# Tuning an antibody Fv against a phage tail fibre assembly protein

The target is a phage tail fibre assembly protein from Enterobacterales, or possibly one domain of it: MNKIYFSQDPVGFYIEGVSAVPSNAIEVSADIYNEFAGVAWPDGKVLGADDSGYPTWIDAPPPSHDELIAQAEAEKQRLIDETNVWINGQQWPSKLALGRLSEDEKAQFNEWLDYLDAVSAVDTSTAPDIEWPTPPEQPAS

The starting binder is an antibody Fv: VH: QVQLQESGPGLVKPSQTLSLTCSFSGFSLSEFGAGVGWIRQPSGKGLEWLAHIWWDGDTNYNPSLKSRLTISKDTSKNQVSLKITSVTAADTAVYFCARTFLFFSDLDSWGQGTLVTVSS VL: DIQMTQSTSSLSASVGDRVTITCRASQYVSQRLNWYQQKPGKAVKLLIEWAKKLGSGVPSRFSGSGSGTDYTLTISSLQQEDFATYFCQQDYSYPYTFGQGTKLEIK

Predicted complex (target, then binder):
Amino acid sequence: MNKIYFSQDPVGFYIEGVSAVPSNAIEVSADIYNEFAGVAWPDGKVLGADDSGYPTWIDAPPPSHDELIAQAEAEKQRLIDETNVWINGQQWPSKLALGRLSEDEKAQFNEWLDYLDAVSAVDTSTAPDIEWPTPPEQPAS
Amino acid sequence: QVQLQESGPGLVKPSQTLSLTCSFSGFSLSEFGAGVGWIRQPSGKGLEWLAHIWWDGDTNYNPSLKSRLTISKDTSKNQVSLKITSVTAADTAVYFCARTFLFFSDLDSWGQGTLVTVSS
Amino acid sequence: DIQMTQSTSSLSASVGDRVTITCRASQYVSQRLNWYQQKPGKAVKLLIEWAKKLGSGVPSRFSGSGSGTDYTLTISSLQQEDFATYFCQQDYSYPYTFGQGTKLEIK
Repeated sequence: MNKIYFSQDPVGFYIEGVSAVPSNAIEVSADIYNEFAGVAWPDGKVLGADDSGYPTWIDAPPPSHDELIAQAEAEKQRLIDETNVWINGQQWPSKLALGRLSEDEKAQFNEWLDYLDAVSAVDTSTAPDIEWPTPPEQPAS
Repeated sequence: QVQLQESGPGLVKPSQTLSLTCSFSGFSLSEFGAGVGWIRQPSGKGLEWLAHIWWDGDTNYNPSLKSRLTISKDTSKNQVSLKITSVTAADTAVYFCARTFLFFSDLDSWGQGTLVTVSS
Repeated sequence: DIQMTQSTSSLSASVGDRVTITCRASQYVSQRLNWYQQKPGKAVKLLIEWAKKLGSGVPSRFSGSGSGTDYTLTISSLQQEDFATYFCQQDYSYPYTFGQGTKLEIK
């Protein structure tokens, strides 16, 4: 059997003859390899190394600021997209173009456009400390 | 006024299929964005979301139960059905249906619930 | 799955008290947080949607606050009819999940 190595940087398992083994890697047993490799990671954990350089499950690091900004941008785009789906599903733009939009529908359309403007203006650079605008009222019964 | 009401068998033997019906009024699944969901509550325990079905026929299932659940609708009758196959005692609960809407996703109107007991 | 944890399973208070119930999500839920009221023999009632928006017909003594992972339901002046169990729920991602509930008991 080929020897198996574990490195804490780059973190992972390396098999002699299959991949280049990092110079800092230590040899580990097949039992240790099978304990971690090819298994689902426990919730909230990632593969890491203990004080002796052996594999262990460690707490996942918190997201970086760049990752938090990316999450916030994705949520912002999701809200924009869903708002446009809602507006178009009500057929408000088509009804306006044909003069079929009631006064109540105009008021609702304006509220949703104001919401869309508010979402579009959100500054995601302050993630995770973002105050998301609240949407207009749901349809009445 | 929006109203929903659950109906079901009351008692079901283990390994059988549990069939539930939600009958509702005050809205229709022909309305853009309308949906109906199922939630259950075992005695003395918390609420567990099971499934949604939407106006366009799209469905969502709780992954932990997905292989045993089927949700369907009859828009003309204002009814939604839920089936749970291969029931066990763990499926004993009060079952609720509730209205939701696309985008909002909250459960804004609930039925009163129906108790289903799984017992030999 | 996003776990929702309410800090207490029961709470006792007197009529007129200000009451807070807290809810923590195991990860960011983007204010997609709802509060429900459950009384025995009654349909469950939506109180708060979108973390802070009051549901239809809900008395103004109820309010919601919070962001990120920490959320709070507040009853500003407790009434006798507010004896119930309160659940938080996230609808940010499937499966939608609920807190374990907080039973509010009137002294």

The site spans a helical face of the target, where hydrophobic L79, V85, W86, W112 and Y115 lie near charged E75, R78 and E82, and a proline-rich tail running from P128 to S141. The binder's CDR-H3 reaches both regions.

Binder residues are labelled VH or VL and numbered sequentially along each chain. Each round mutates the best design so far, called the template. Every complex here is a model, and every binding outcome a prediction rather than a measurement.

## Round 1: VH F101->R + VH F103->P

This pair comes out far behind in the prediction. In the template, VH F101 rests on target P139, while VH F103 nestles among target L79, E82, W112, Y115 and P135. The variant cannot be placed reliably, though losing two aromatic rings from CDR-H3 is a plausible cause.

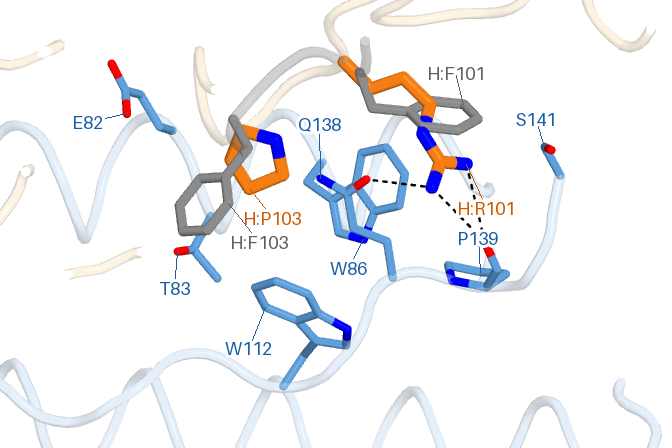
VH F101->R + VH F103->P, with old side chains in gray, new ones in orange, and target residues including W86, W112 and P139 in blue. Dashes in these pictures mark polar contacts in a single prediction; the text follows the consensus of the predictions, so the two can differ.

## Round 2: VH F101->R

Alone, the arginine is predicted to impair binding. It replaces the ring that lies against target P139, and its own position is uncertain. The setback is smaller than in round 1, suggesting that the proline carries a separate cost.

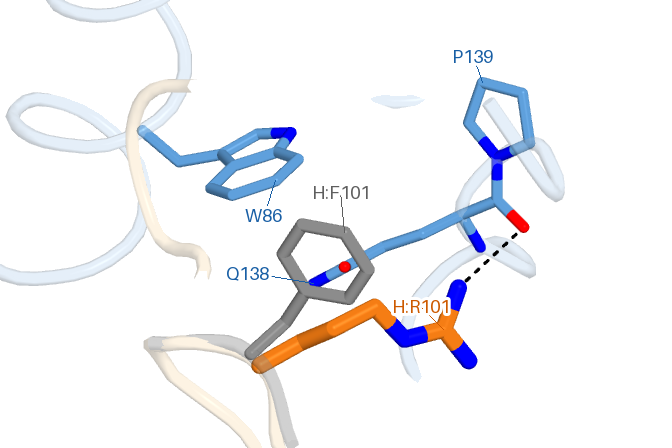
VH F101->R beside target W86, Q138 and P139.

## Round 3: VH F101->R + VH L102->F

The prediction puts this combination ahead, and it becomes the template. VH L102 only grazes target V85 and W86, whereas phenylalanine settles against E82 and V85. VH R101 now hydrogen-bonds to target Q138 and the backbone of P139.

Only VH L102->F separates this variant from round 2, so it accounts for the turnaround. The larger ring probably seats the loop better on the helix.

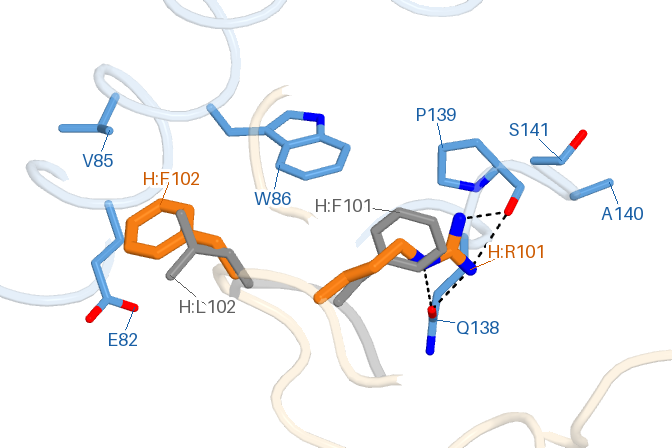
VH F101->R + VH L102->F with target E82, V85, Q138 and P139.

## Round 4: VH F103->P + VL D91->S

These mutations are predicted to impair binding. Proline touches only target W86, giving up the whole pocket occupied by VH F103, and VH R101 loses its hydrogen bond to target Q138. VL D91 has no lasting contact, and serine merely brushes target R78. The vacated pocket is the likelier explanation, although neither mutation is tested alone.

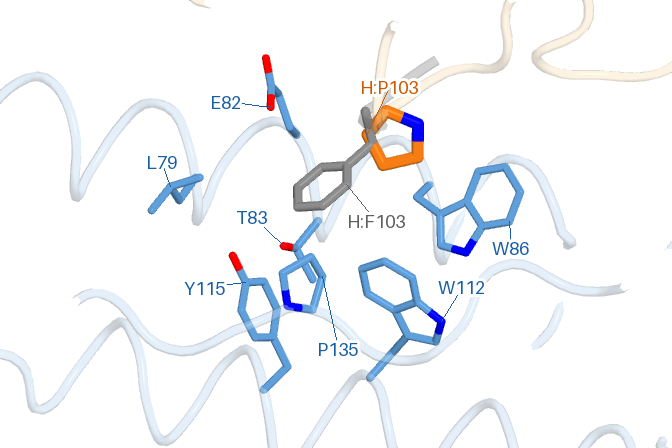
VH F103->P among target L79, W86, W112, Y115 and P135.

## Round 5: VH D58->G + VH F102->E

The variant falls far behind in the prediction and has no dependable modelled placement. VH D58, in CDR-H2, makes no steady contact in the template, but VH F102 lies against target E82 and V85. Glutamate would trade that packing for a negative charge near E82, which may repel it. Glycine could also loosen CDR-H2.

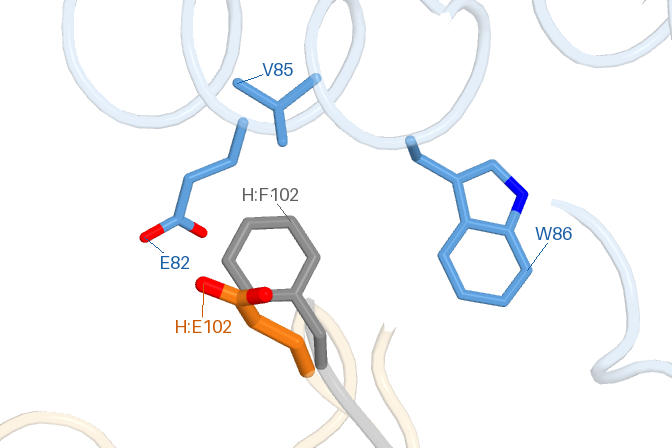
VH F102->E, laid onto the template's pose, near target E82, V85 and W86.

## Round 6: VH F32->V + VL Y92->P

Together these are predicted to impair binding severely. VH F32, in CDR-H1, covers target V85, W86 and G89, while VL Y92, in CDR-L3, skims target Q71, E75 and R78. The new arrangement is uncertain, but valine may be too short for its patch, and proline may distort its loop.

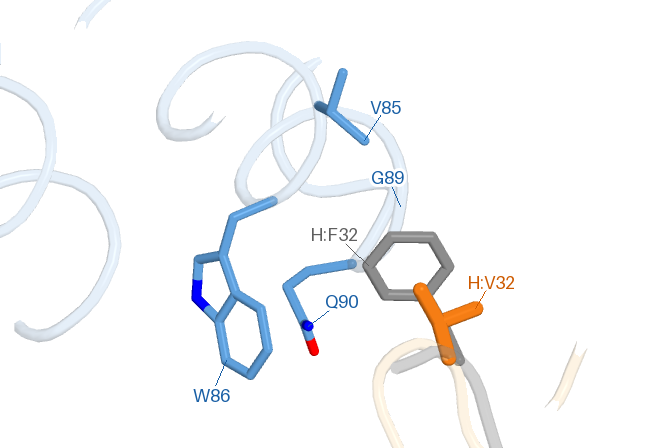
VH F32->V, superimposed on the template's pose, beside target V85, W86 and G89.

## Round 7: VH F32->V + VL E49->Y

This pairing also lands far behind in the prediction. Valine keeps target G89 but no longer reaches V85 or W86. At VL framework position 49, a hydrogen bond to target Q138 gives way to one with E137, and VH R101 loses its hydrogen bonds to the tail. Two large setbacks now share VH F32->V, which points to the missing ring without isolating it.

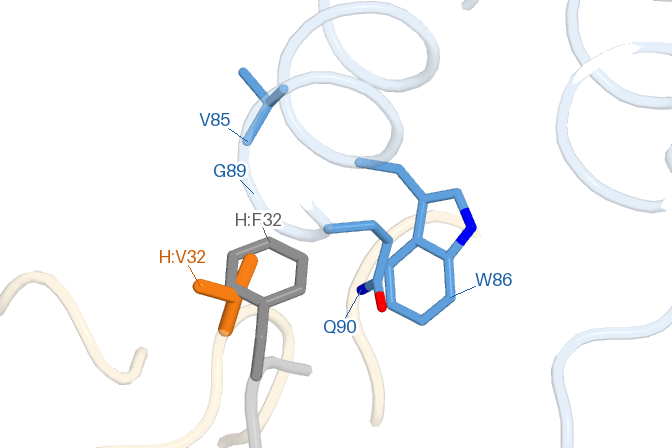
VH F32->V with target V85, W86, G89 and Q90.

## Round 8: VH R101->F + VL R32->G

Predicted binding is about level, so the template stays. Phenylalanine exchanges the hydrogen bonds of VH R101 for packing against target W86 and P139, while VH R99 picks up bonds to the tail's backbone. In CDR-L1, glycine makes no steady contact but removes a positive charge near target R78. The gains and losses may cancel.

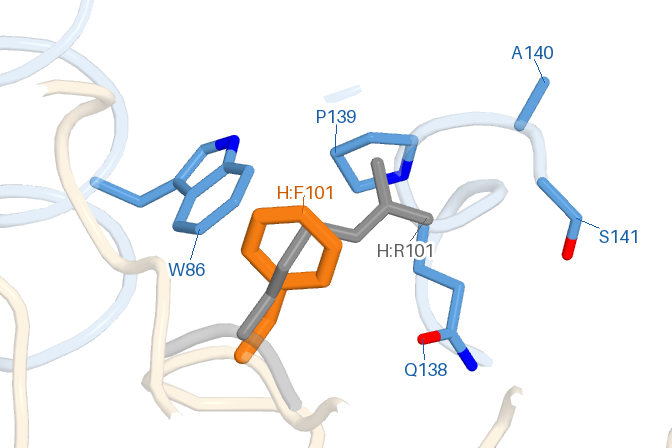
VH R101->F near target W86, Q138 and P139.

## Round 9: VH R101->M + VL E49->Y

The two mutations are predicted to improve binding, and both are carried forward. Methionine gives up the arginine's tail contacts and leans on target W86, a suitable partner for a nonpolar side chain.

Where VL E49 offers a hydrogen bond to target Q138, tyrosine lies against that residue and bonds to its backbone and to target E137. Removing a negative charge near E137 may help too, but the credit cannot be divided between the mutations.

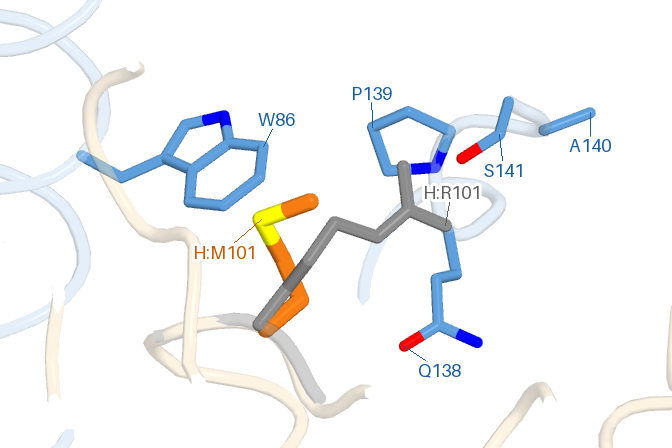
VH R101->M alongside target W86, Q138 and P139.

## Round 10: VH D106->K

Reversing this CDR-H3 charge puts the design behind in the prediction. Both side chains hydrogen-bond to target Q138, so the visible differences lie elsewhere: VH F103 loses target L79, and VH F104 loses target W86 and W112. Lysine seems to shift the loop, at a cost that new contacts, including a salt bridge from VL R32 to target E75, do not repay.

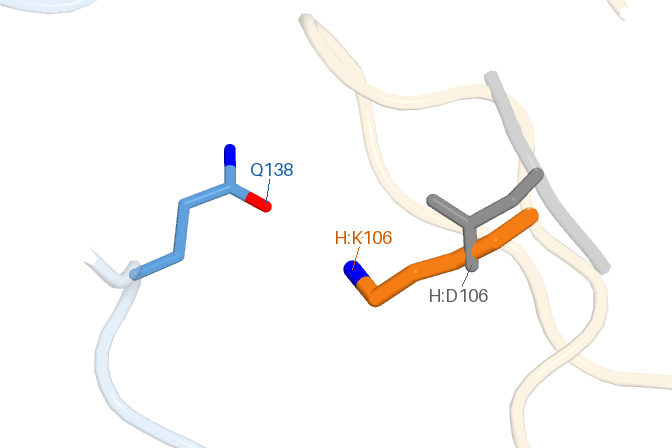
VH D106->K next to target Q138.

## Round 11: VH M101->L

Leucine comes out ahead in the prediction and joins the template. Its packing moves from target W86 to Q138 and P139. Meanwhile, VH R99 gains contact with target S141, and VL R32 forms a salt bridge with target E75.

Arginine at VH 101 also reaches target Q138 and P139, so reach alone is not the explanation. Leucine's compact, branched shape may fit the tail more comfortably.

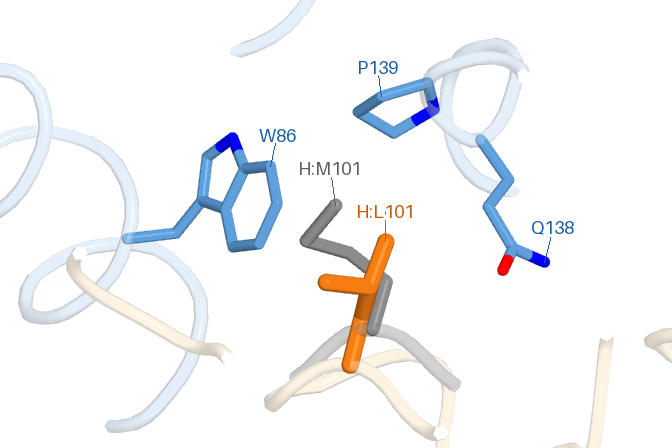
VH M101->L with target W86, Q138 and P139.

## Round 12: VH S109->T + VL R32->Y

These changes are predicted to impair binding sharply. VH S109, at the end of CDR-H3, hydrogen-bonds to target S141, which threonine hardly reaches. Tyrosine lies against target E75 and R78 but replaces the salt bridge to E75 with a hydrogen bond. Weakening both polar contacts may explain the drop.

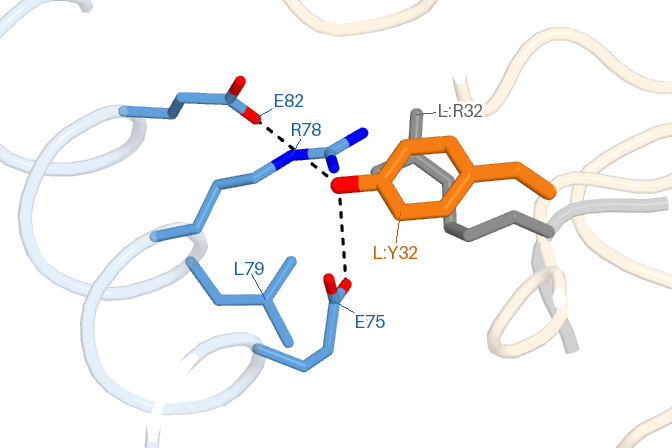
VL R32->Y facing target E75, R78, L79 and E82.

## Round 13: VH D108->N + VL R32->Y

Here the design comes out behind in the prediction. VH D108, in CDR-H3, only brushes the tail, and asparagine adds a hydrogen bond to target Q138. However, tyrosine again forfeits the salt bridge, and VL Y28, Q31 and W50 lose contacts with target P128, W132 and T134, respectively. Since glycine appears tolerated at VL 32 in round 8, tyrosine's bulk may matter as much as the lost charge.

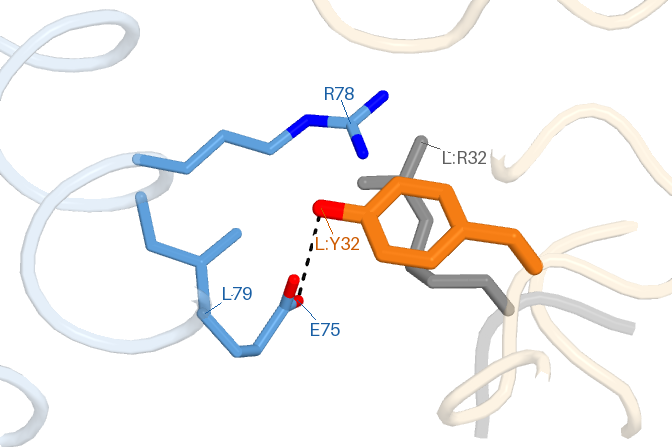
VL R32->Y beside target E75, R78 and L79.

## Round 14: VL Y28->T + VL Y49->H

Replacing both tyrosines leaves the variant far behind in the prediction. VL Y28, in CDR-L1, spans target L68 and P128, whereas threonine just grazes Q71. Histidine still touches target Q138 but lacks the bond to its backbone, and VH R99 and L101 each lose a tail contact. Both smaller side chains probably fall short, though their separate costs are unknown.

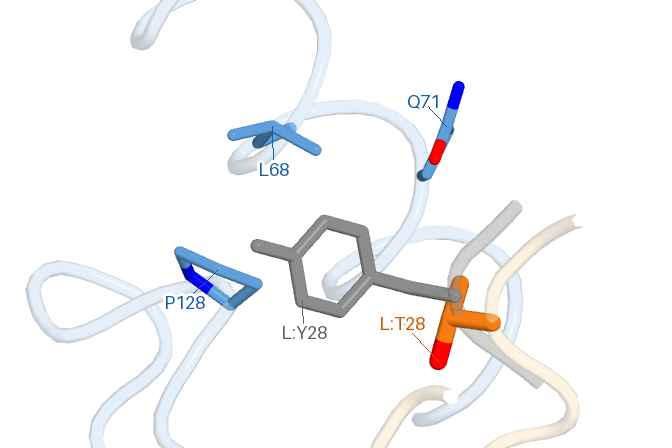
VL Y28->T near target L68, Q71 and P128.

## The final design: VH F101->L + VH L102->F + VL E49->Y

The best design overall is the round 11 template, which comes out far ahead of the start in the prediction and has a confidently modelled interface: VH: QVQLQESGPGLVKPSQTLSLTCSFSGFSLSEFGAGVGWIRQPSGKGLEWLAHIWWDGDTNYNPSLKSRLTISKDTSKNQVSLKITSVTAADTAVYFCARTLFFFSDLDSWGQGTLVTVSS VL: DIQMTQSTSSLSASVGDRVTITCRASQYVSQRLNWYQQKPGKAVKLLIYWAKKLGSGVPSRFSGSGSGTDYTLTISSLQQEDFATYFCQQDYSYPYTFGQGTKLEIK

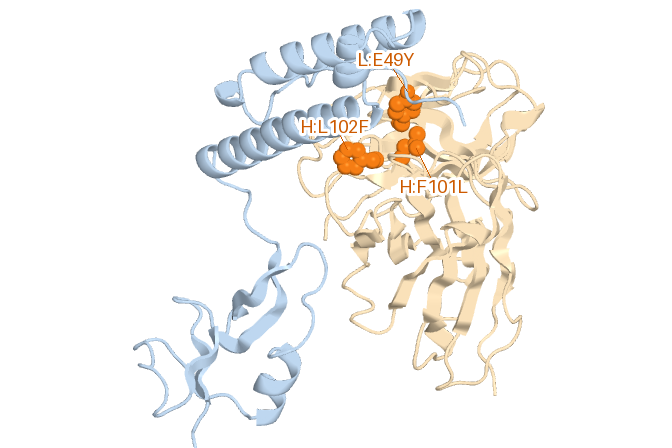
The final complex, with the target in pale blue, the binder in pale orange, and side chains that differ from the start as orange spheres.

## What this target wants

The predictions favor an aromatic core against the helical face. VH F32 and F102 cover the patch around target V85, VH F103 fills the pocket by target L79, W112 and Y115, and VH F104 links target W86 and W112 to the tail.

Around target Q138, they favor compact, nonpolar leucine at VH 101, aspartate over lysine at VH 106, and a tyrosine at VL 49 that both packs and hydrogen-bonds. At the edges, the preferred design keeps VL Y28 across target L68 and P128, VL R32 paired with target E75, and VH S109 bonded to target S141.

The changes to avoid, judged mostly from paired mutations, are proline at VH 103, an acid at VH 102, small side chains at VH 32 or VL 28, and tyrosine at VL 32. Neighbors are best judged together, since arginine at VH 101 comes out ahead in the prediction only with phenylalanine beside it at VH 102.